# Fitting a nanobody to a bacterial DUF4258 protein

How does a binder hold a surface where oily and charged groups lie side by side? This site on a bacterial DUF4258 domain-containing protein combines a strand with helical surface. Covering its nonpolar side chains is generally favorable, but polar groups that lose their water need new partners.

Target sequence: MKIKFSFHAIERIKERGIEKSIIFDAIASPDKMETSSVKSDRFLFKKIYFNLQHKRDHLLIIVCEKEEDVLKVITIIDTSKISKHF

Starting nanobody (VHH): QVQLVESGGGVVQPGRSLRLSCAASGSTDNIIIMGWYRQAPGKQRELVASIKLVTGSTNYADSVKGRFTISRDNSKNTMYLQMNSLKPEDTAVYYCYALAYPETADGVYKRVDYWGQGTQVTVSS

The predicted pose of the binder on its target:
Amino acid sequence: MKIKFSFHAIERIKERGIEKSIIFDAIASPDKMETSSVKSDRFLFKKIYFNLQHKRDHLLIIVCEKEEDVLKVITIIDTSKISKHF
Amino acid sequence: QVQLVESGGGVVQPGRSLRLSCAASGSTDNIIIMGWYRQAPGKQRELVASIKLVTGSTNYADSVKGRFTISRDNSKNTMYLQMNSLKPEDTAVYYCYALAYPETADGVYKRVDYWGQGTQVTVSS
């Protein structure tokens, strides 16, 4: 499976200072994976990780759309509000 | 491309220790996980230990917890497996492993698994 980032996702990653390696880890071994009830080819990969900058656990949510053999990362969400969004 | 070369295997008595090394070369910037697998004769290859390179998070097989320690040189070129209190059931070929997501074409990333050649560990009296 191939991974591609939208321009918006690249800008969000850059803004948040998130290493692409953490995103790849979240896709490869997510803590939770969800599909959209509204849009069937949209996927959310959820991964709890330790954020070194804030020195606490964060939830990383990778919003993707699957197009044949390509997983397109549409955007990312990085939040300390784990129980609210997990 | 990534090349992985293991060293440090050998024959030891039960209760003794060995330290395995894995030197990584090539395009190592895209590696996200490194680890050790082992395969005993007639058995499937199994995970022994792994380490995530960004976080330092480790994972161990239950059979080696408390006895084996995975670690990494801060230079990111060499990974180690310290194997203490070795048992005959640890006898196997040990393989260095790396998971990477190299960029293959304009903004496209693809998972690649890299394997070393293996190093024999024999625990026998």

Nothing here is measured in a lab: the structures are computed, and each outcome is a model's judgment of the interface. Numbering is sequential along each chain and follows no antibody scheme. Each step makes replacements in the binding loops (CDRs) of the working design, the best nanobody so far.

## 1. I32V, V54E and Y109F

Which binds more tightly, the starting design or a variant with I32V, V54E and Y109F? The starting design, by prediction, so we keep it.

In CDR1, the shorter V32 still touches target F24 but leaves S21. In CDR2, E54 hydrogen-bonds to target S21 but lies against E19, where acid beside acid may be costly. In CDR3, F109 preserves the tyrosine's contacts. No single replacement can be blamed.

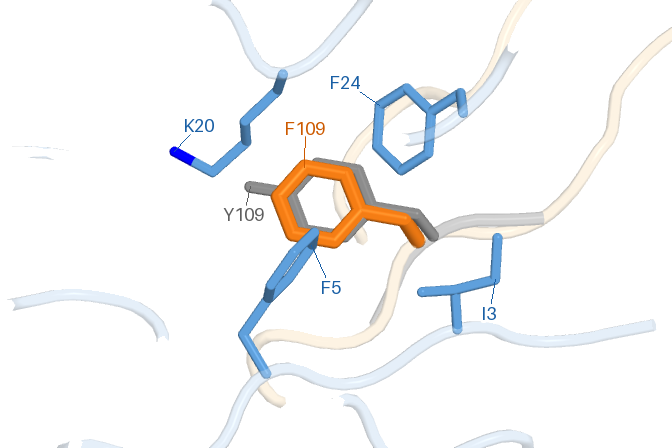
Y109F beside target I3, F5, K20 and F24, with the old side chain gray, the new one orange and target residues blue. Dashes in these pictures mark polar contacts in a single prediction; some don't hold up in repeat predictions, and the text doesn't count them.

## 2. G107N

Does G107N improve binding? No, predicted binding is far worse, and glycine stays.

This CDR3 glycine only grazes target I3, K4 and F5, yet with asparagine the model cannot place the nanobody reliably. Such slight contacts do not explain the loss.

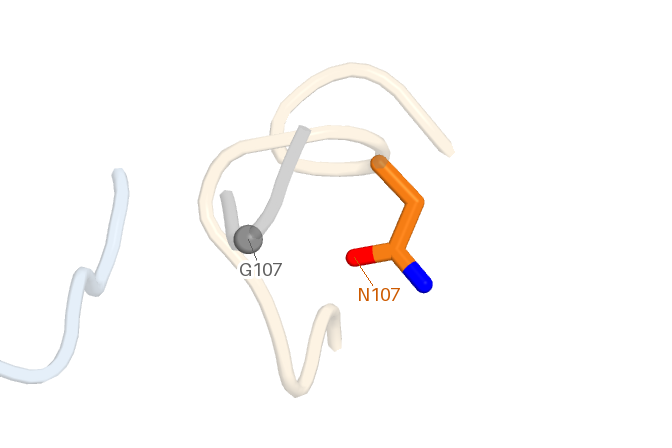
G107N, with the variant laid onto the earlier pose and no target residue close enough to draw.

## 3. I32N

Does I32N leave binding unchanged? Yes, the prediction is about the same, so the working design stands.

Binder I32 rests against target S21 and F24, whereas asparagine keeps only S21. Elsewhere, binder K110 reaches target K2 and binder V54 leaves target I22. An oily side chain at position 32 appears dispensable.

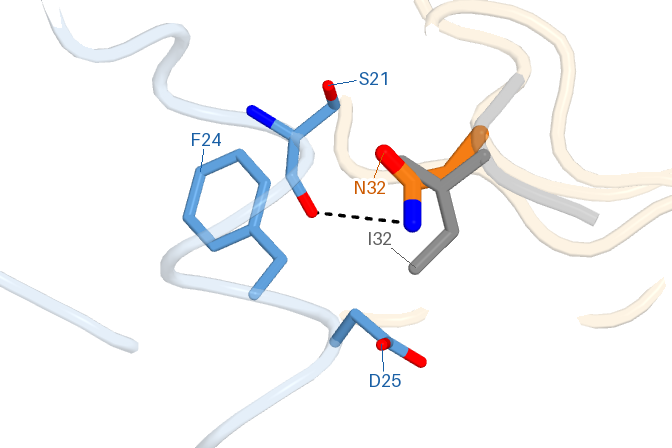
I32N beside target S21, F24 and D25.

## 4. R111P

Is R111P worth making? Probably, yes. A gain in binding is predicted, and we carry it forward.

Arginine and proline alike only brush target M1. Elsewhere, binder N30 meets target F24 and binder V54 meets target D25, while binder K52 loses its salt bridge to D25. Proline restricts the backbone, so it may help by shaping CDR3.

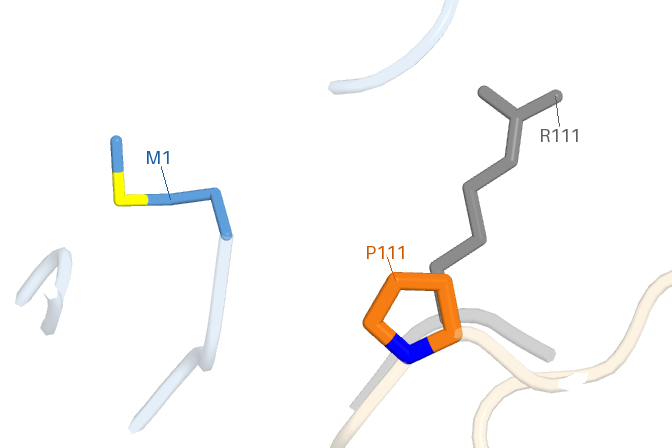
R111P beside target M1.

## 5. T55N, V108W and Y109V

Do T55N, V108W and Y109V leave binding intact? No, predicted binding falls sharply, and all are discarded.

The variant has no dependable placement, so consider the old contacts. Binder T55 is peripheral, V108 lies against target K2 and K4, and binder Y109 covers target F5, K20 and F24. Valine offers less surface than that aromatic ring, and tryptophan may fit poorly along the strand.

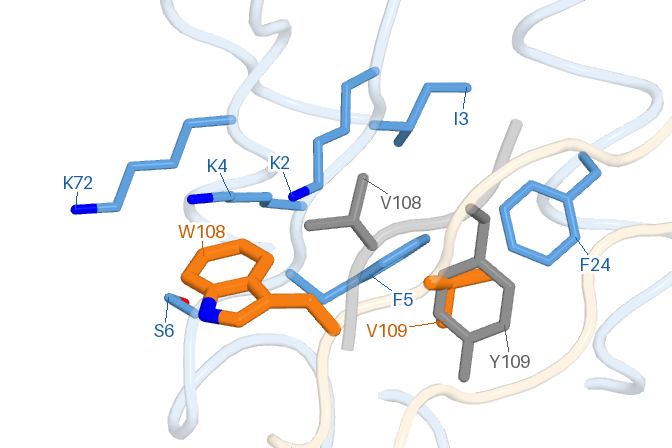
Y109V and V108W near target K2, I3, K4, F5 and F24.

## 6. K52N, G107N and V108I

Compare the working design with a variant carrying K52N, G107N and V108I: which holds the target more tightly? The variant is predicted to, and it becomes the working design.

Binder position 52 trades a hydrogen bond to target S29 for one to D25. Binder N107 forms a backbone-to-backbone hydrogen bond with target F5 and touches I10, while binder I108 keeps valine's contacts with target K2 and K4. Since binder Y109 already pairs with the backbone of target I3, longer strand pairing may contribute. Recall that G107N alone fares badly: its effect evidently depends on the surrounding sequence.

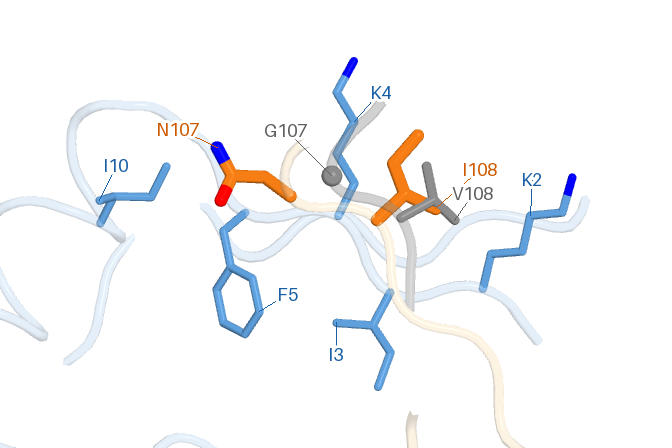
V108I and G107N beside target K2, I3, K4, F5 and I10.

## 7. Y101I, I108S and Y109V

Do Y101I, I108S and Y109V improve binding? No, modelled binding is much worse, and we keep none.

Binder Y101 lies on target I3 and F24, so both tyrosines share F24. Their rings disappear together, and serine offers little to the carbon stems of target K2 and K4. Lost nonpolar surface may be why no convincing complex emerges.

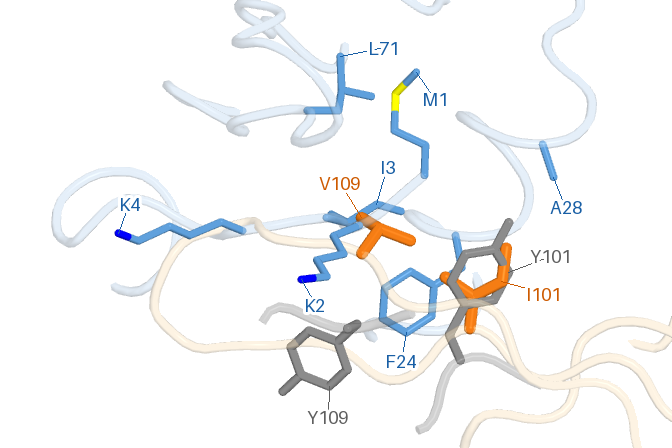
Y109V and Y101I laid onto the earlier pose, near target I3, F24 and A28.

## 8. Y101W, N107F and Y109F

Do Y101W, N107F and Y109F leave binding unchanged? No, predicted binding drops steeply, and the working design stays.

All three new side chains are aromatic, yet the model finds no trustworthy arrangement. Tryptophan may crowd target I3 and F24, or phenylalanine may not fit where asparagine meets target F5 and I10. Rings alone are apparently not enough.

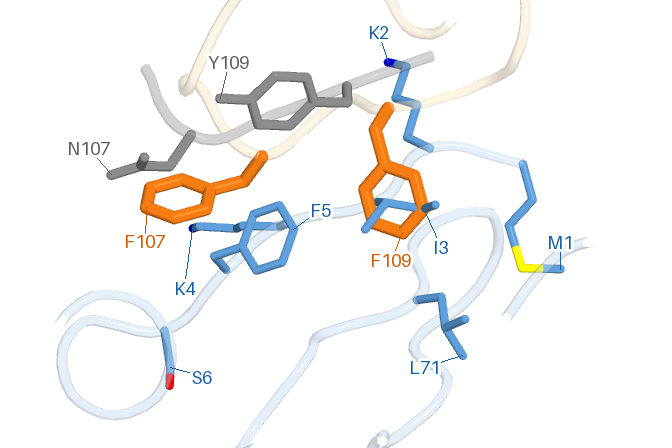
Y109F and N107F laid onto the earlier pose, near target I3, K4 and F5.

## 9. D29Y, Y101V and Y109S

Are D29Y, Y101V and Y109S worth making? Probably not; binding is predicted to fall a long way, so we drop them.

Binder D29 only skims target S21. A ring at that fringe seems unable to make up for removing both tyrosines from target F24, although the variant's position is too uncertain to show new contacts.

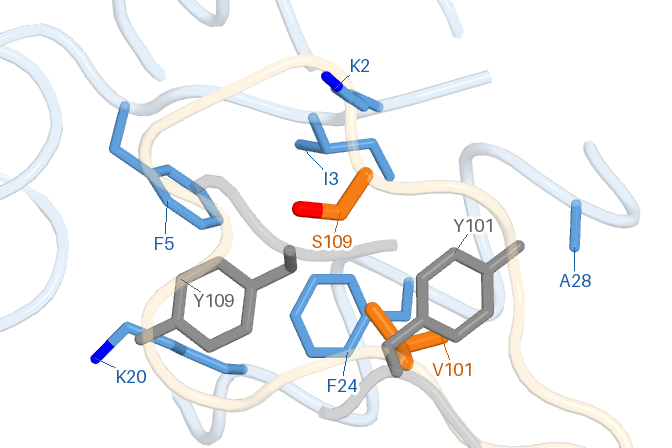
Y109S and Y101V laid onto the earlier pose, near target I3, F5, K20 and F24.

## 10. T55S, N107G and I108V

Does binding survive T55S, N107G and I108V intact? No, it is predicted to suffer severely, and none is kept.

Binder T55 scarcely reaches target D25 and K47. The other replacements restore the starting residues along the target strand, possibly loosening the hold on F5 and I10, and no reliable complex results. Binder N52 is still present, so it cannot sustain the gain of step 6 in this company.

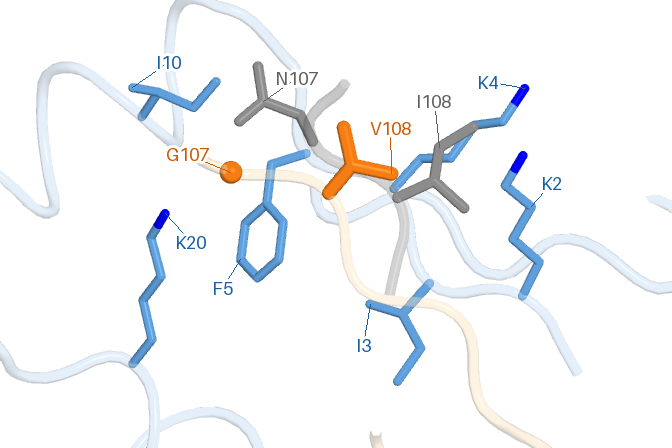
N107G and I108V beside target K2, K4, F5 and I10.

## 11. T55N, Y109V and K110R

Which binds more tightly, the working design or its T55N, Y109V and K110R variant? The working design, by a wide predicted margin, so it stays.

Binder V109 keeps the backbone bond to target I3 and still touches F24, but loses F5 and K20. Binder R110 touches target K2 as lysine does, now with the positive charges close together, while binder N55 remains peripheral. Lost packing and repulsion plausibly outweigh the additions: binder Y101 against target A28, and a salt bridge from binder E103 to target K20.

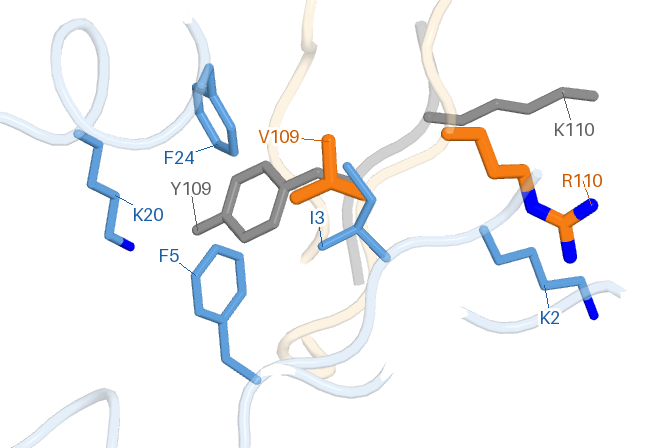
Y109V and K110R beside target K2, I3, F5, K20 and F24.

## 12. I32N

Does I32N improve binding in the present working design? No, it is predicted to be roughly neutral and is not adopted.

Asparagine again keeps target S21 and gives up F24, but now also hydrogen-bonds to the S21 backbone. A new hydrogen bond need not bring a net gain, since it typically replaces one with water.

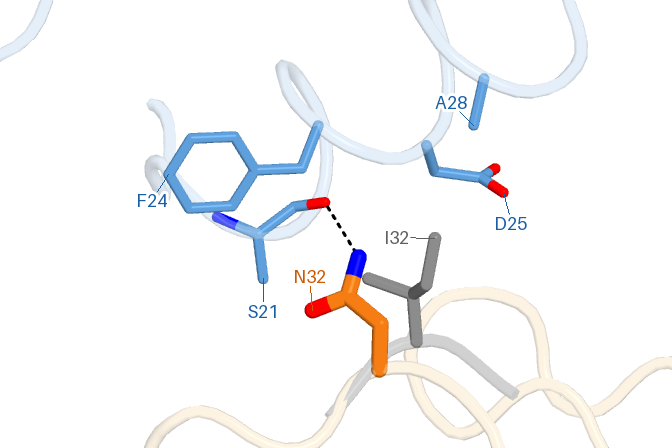
I32N beside target S21, F24, D25 and A28.

## 13. V54N, Y101S and I108Y

Is binding unchanged by V54N, Y101S and I108Y? No, computed binding goes down, and we set them aside.

The nanobody shifts. Its N54 hydrogen-bonds to target E19 but leaves I22 and D25, its S101 keeps target F24 but loses I3, and its Y108 exchanges target K2 for V70. Binder N52 also switches its hydrogen bond from target D25 to S21. The new contacts seem not to repay the old.

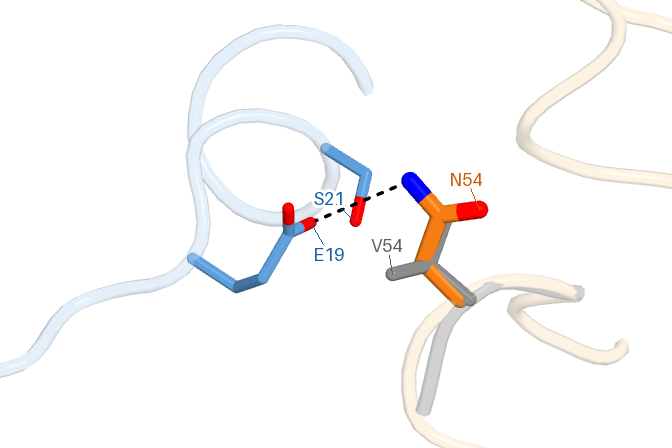
V54N beside target E19 and S21, with the old binder laid onto the new pose.

## 14. I32V, N107T and Y109N

Would I32V, N107T and Y109N be worthwhile? Probably not; a large loss of binding is expected, and the working design remains.

With no credible docking, we can only infer why. Asparagine at 109 is a small, polar substitute for a ring lying on target F5, K20 and F24. Branched threonine may disturb the pairing with target F5, and valine shortens the side chain facing target S21.

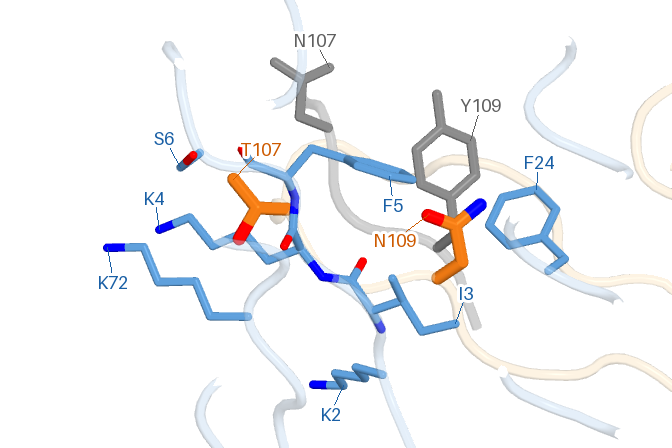
Y109N and N107T laid onto the earlier pose, near target I3, K4, F5 and F24.

## 15. N30S, I32N and T104I

Do N30S, I32N and T104I leave binding intact? Yes, and they are predicted to improve it, so all enter the working design.

Binder positions 30 and 32 both release target F24, and N32 hydrogen-bonds to the backbone of target S21. In CDR3, I104 rests on target K2, where threonine has no lasting contact. Isoleucine could suit lysine's carbon stem, and I32N alone looks neutral, but the gain can be assigned only to the group.

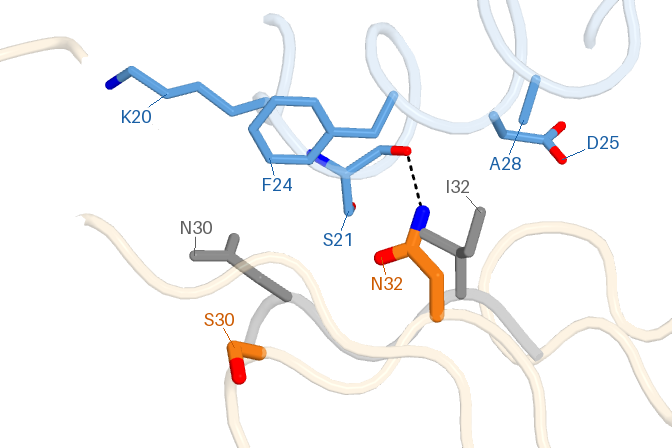
I32N and N30S beside target K20, S21, F24 and D25.

## 16. Y101V

Compare Y101V with the working design: which binds more tightly? The working design is predicted to, so tyrosine stays.

Valine touches target F24 but no longer I3. The change spreads: binder N32 loses its hydrogen bond to target S21, binder N52 switches from target D25 to S21, and binder V54 leaves target I22. This lone replacement suggests that tyrosine, by spanning strand and helix, also helps seat the other loops.

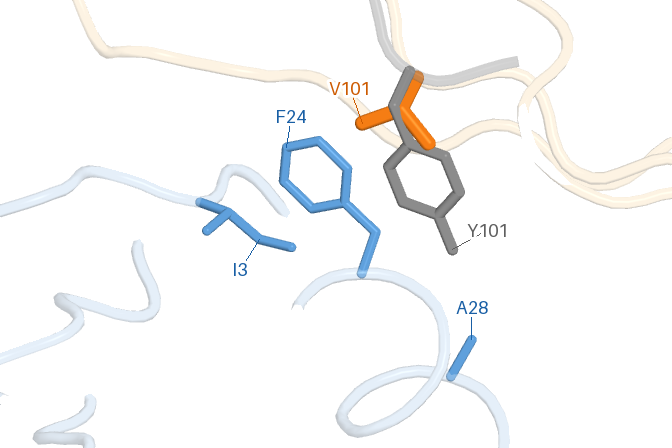
Y101V beside target I3, F24 and A28.

## What this target wants

The best design comes from step 15 and carries N30S, I32N, K52N, T104I, G107N, V108I and R111P. Its predicted binding is far better than the start's, and its interface is modelled with confidence.

Final sequence: QVQLVESGGGVVQPGRSLRLSCAASGSTDSINIMGWYRQAPGKQRELVASINLVTGSTNYADSVKGRFTISRDNSKNTMYLQMNSLKPEDTAVYYCYALAYPEIADNIYKPVDYWGQGTQVTVSS

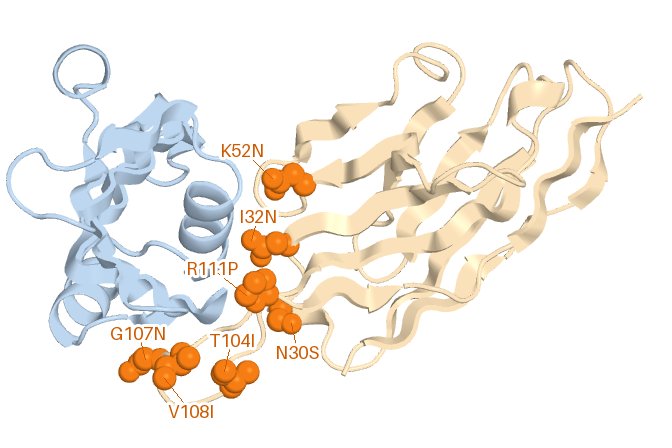
The whole final complex, with the target pale blue, the binder pale orange and side chains that differ from the start as orange spheres.

The predictions favor a CDR3 whose backbone pairs with target I3 and F5 through binder Y109 and N107, with tyrosines at 101 and 109 covering the patch around target F24. The case for Y101 is direct. Every variant replacing Y109 fares worse too, but always alongside other changes. The favored combination also sets isoleucines at 104 and 108 against the target strand's lysines and places proline at 111, with N107 succeeding only in a suitable context.

Along the helix, the predictions favor binder N52 hydrogen-bonding to target D25 and a small nonpolar V54 against target S21, I22 and D25, while binder position 32 accepts isoleucine or asparagine. They disfavor shrinking either tyrosine and, less certainly, adding bulky rings at 107 or 108 or bringing like charges close to target E19 or K2.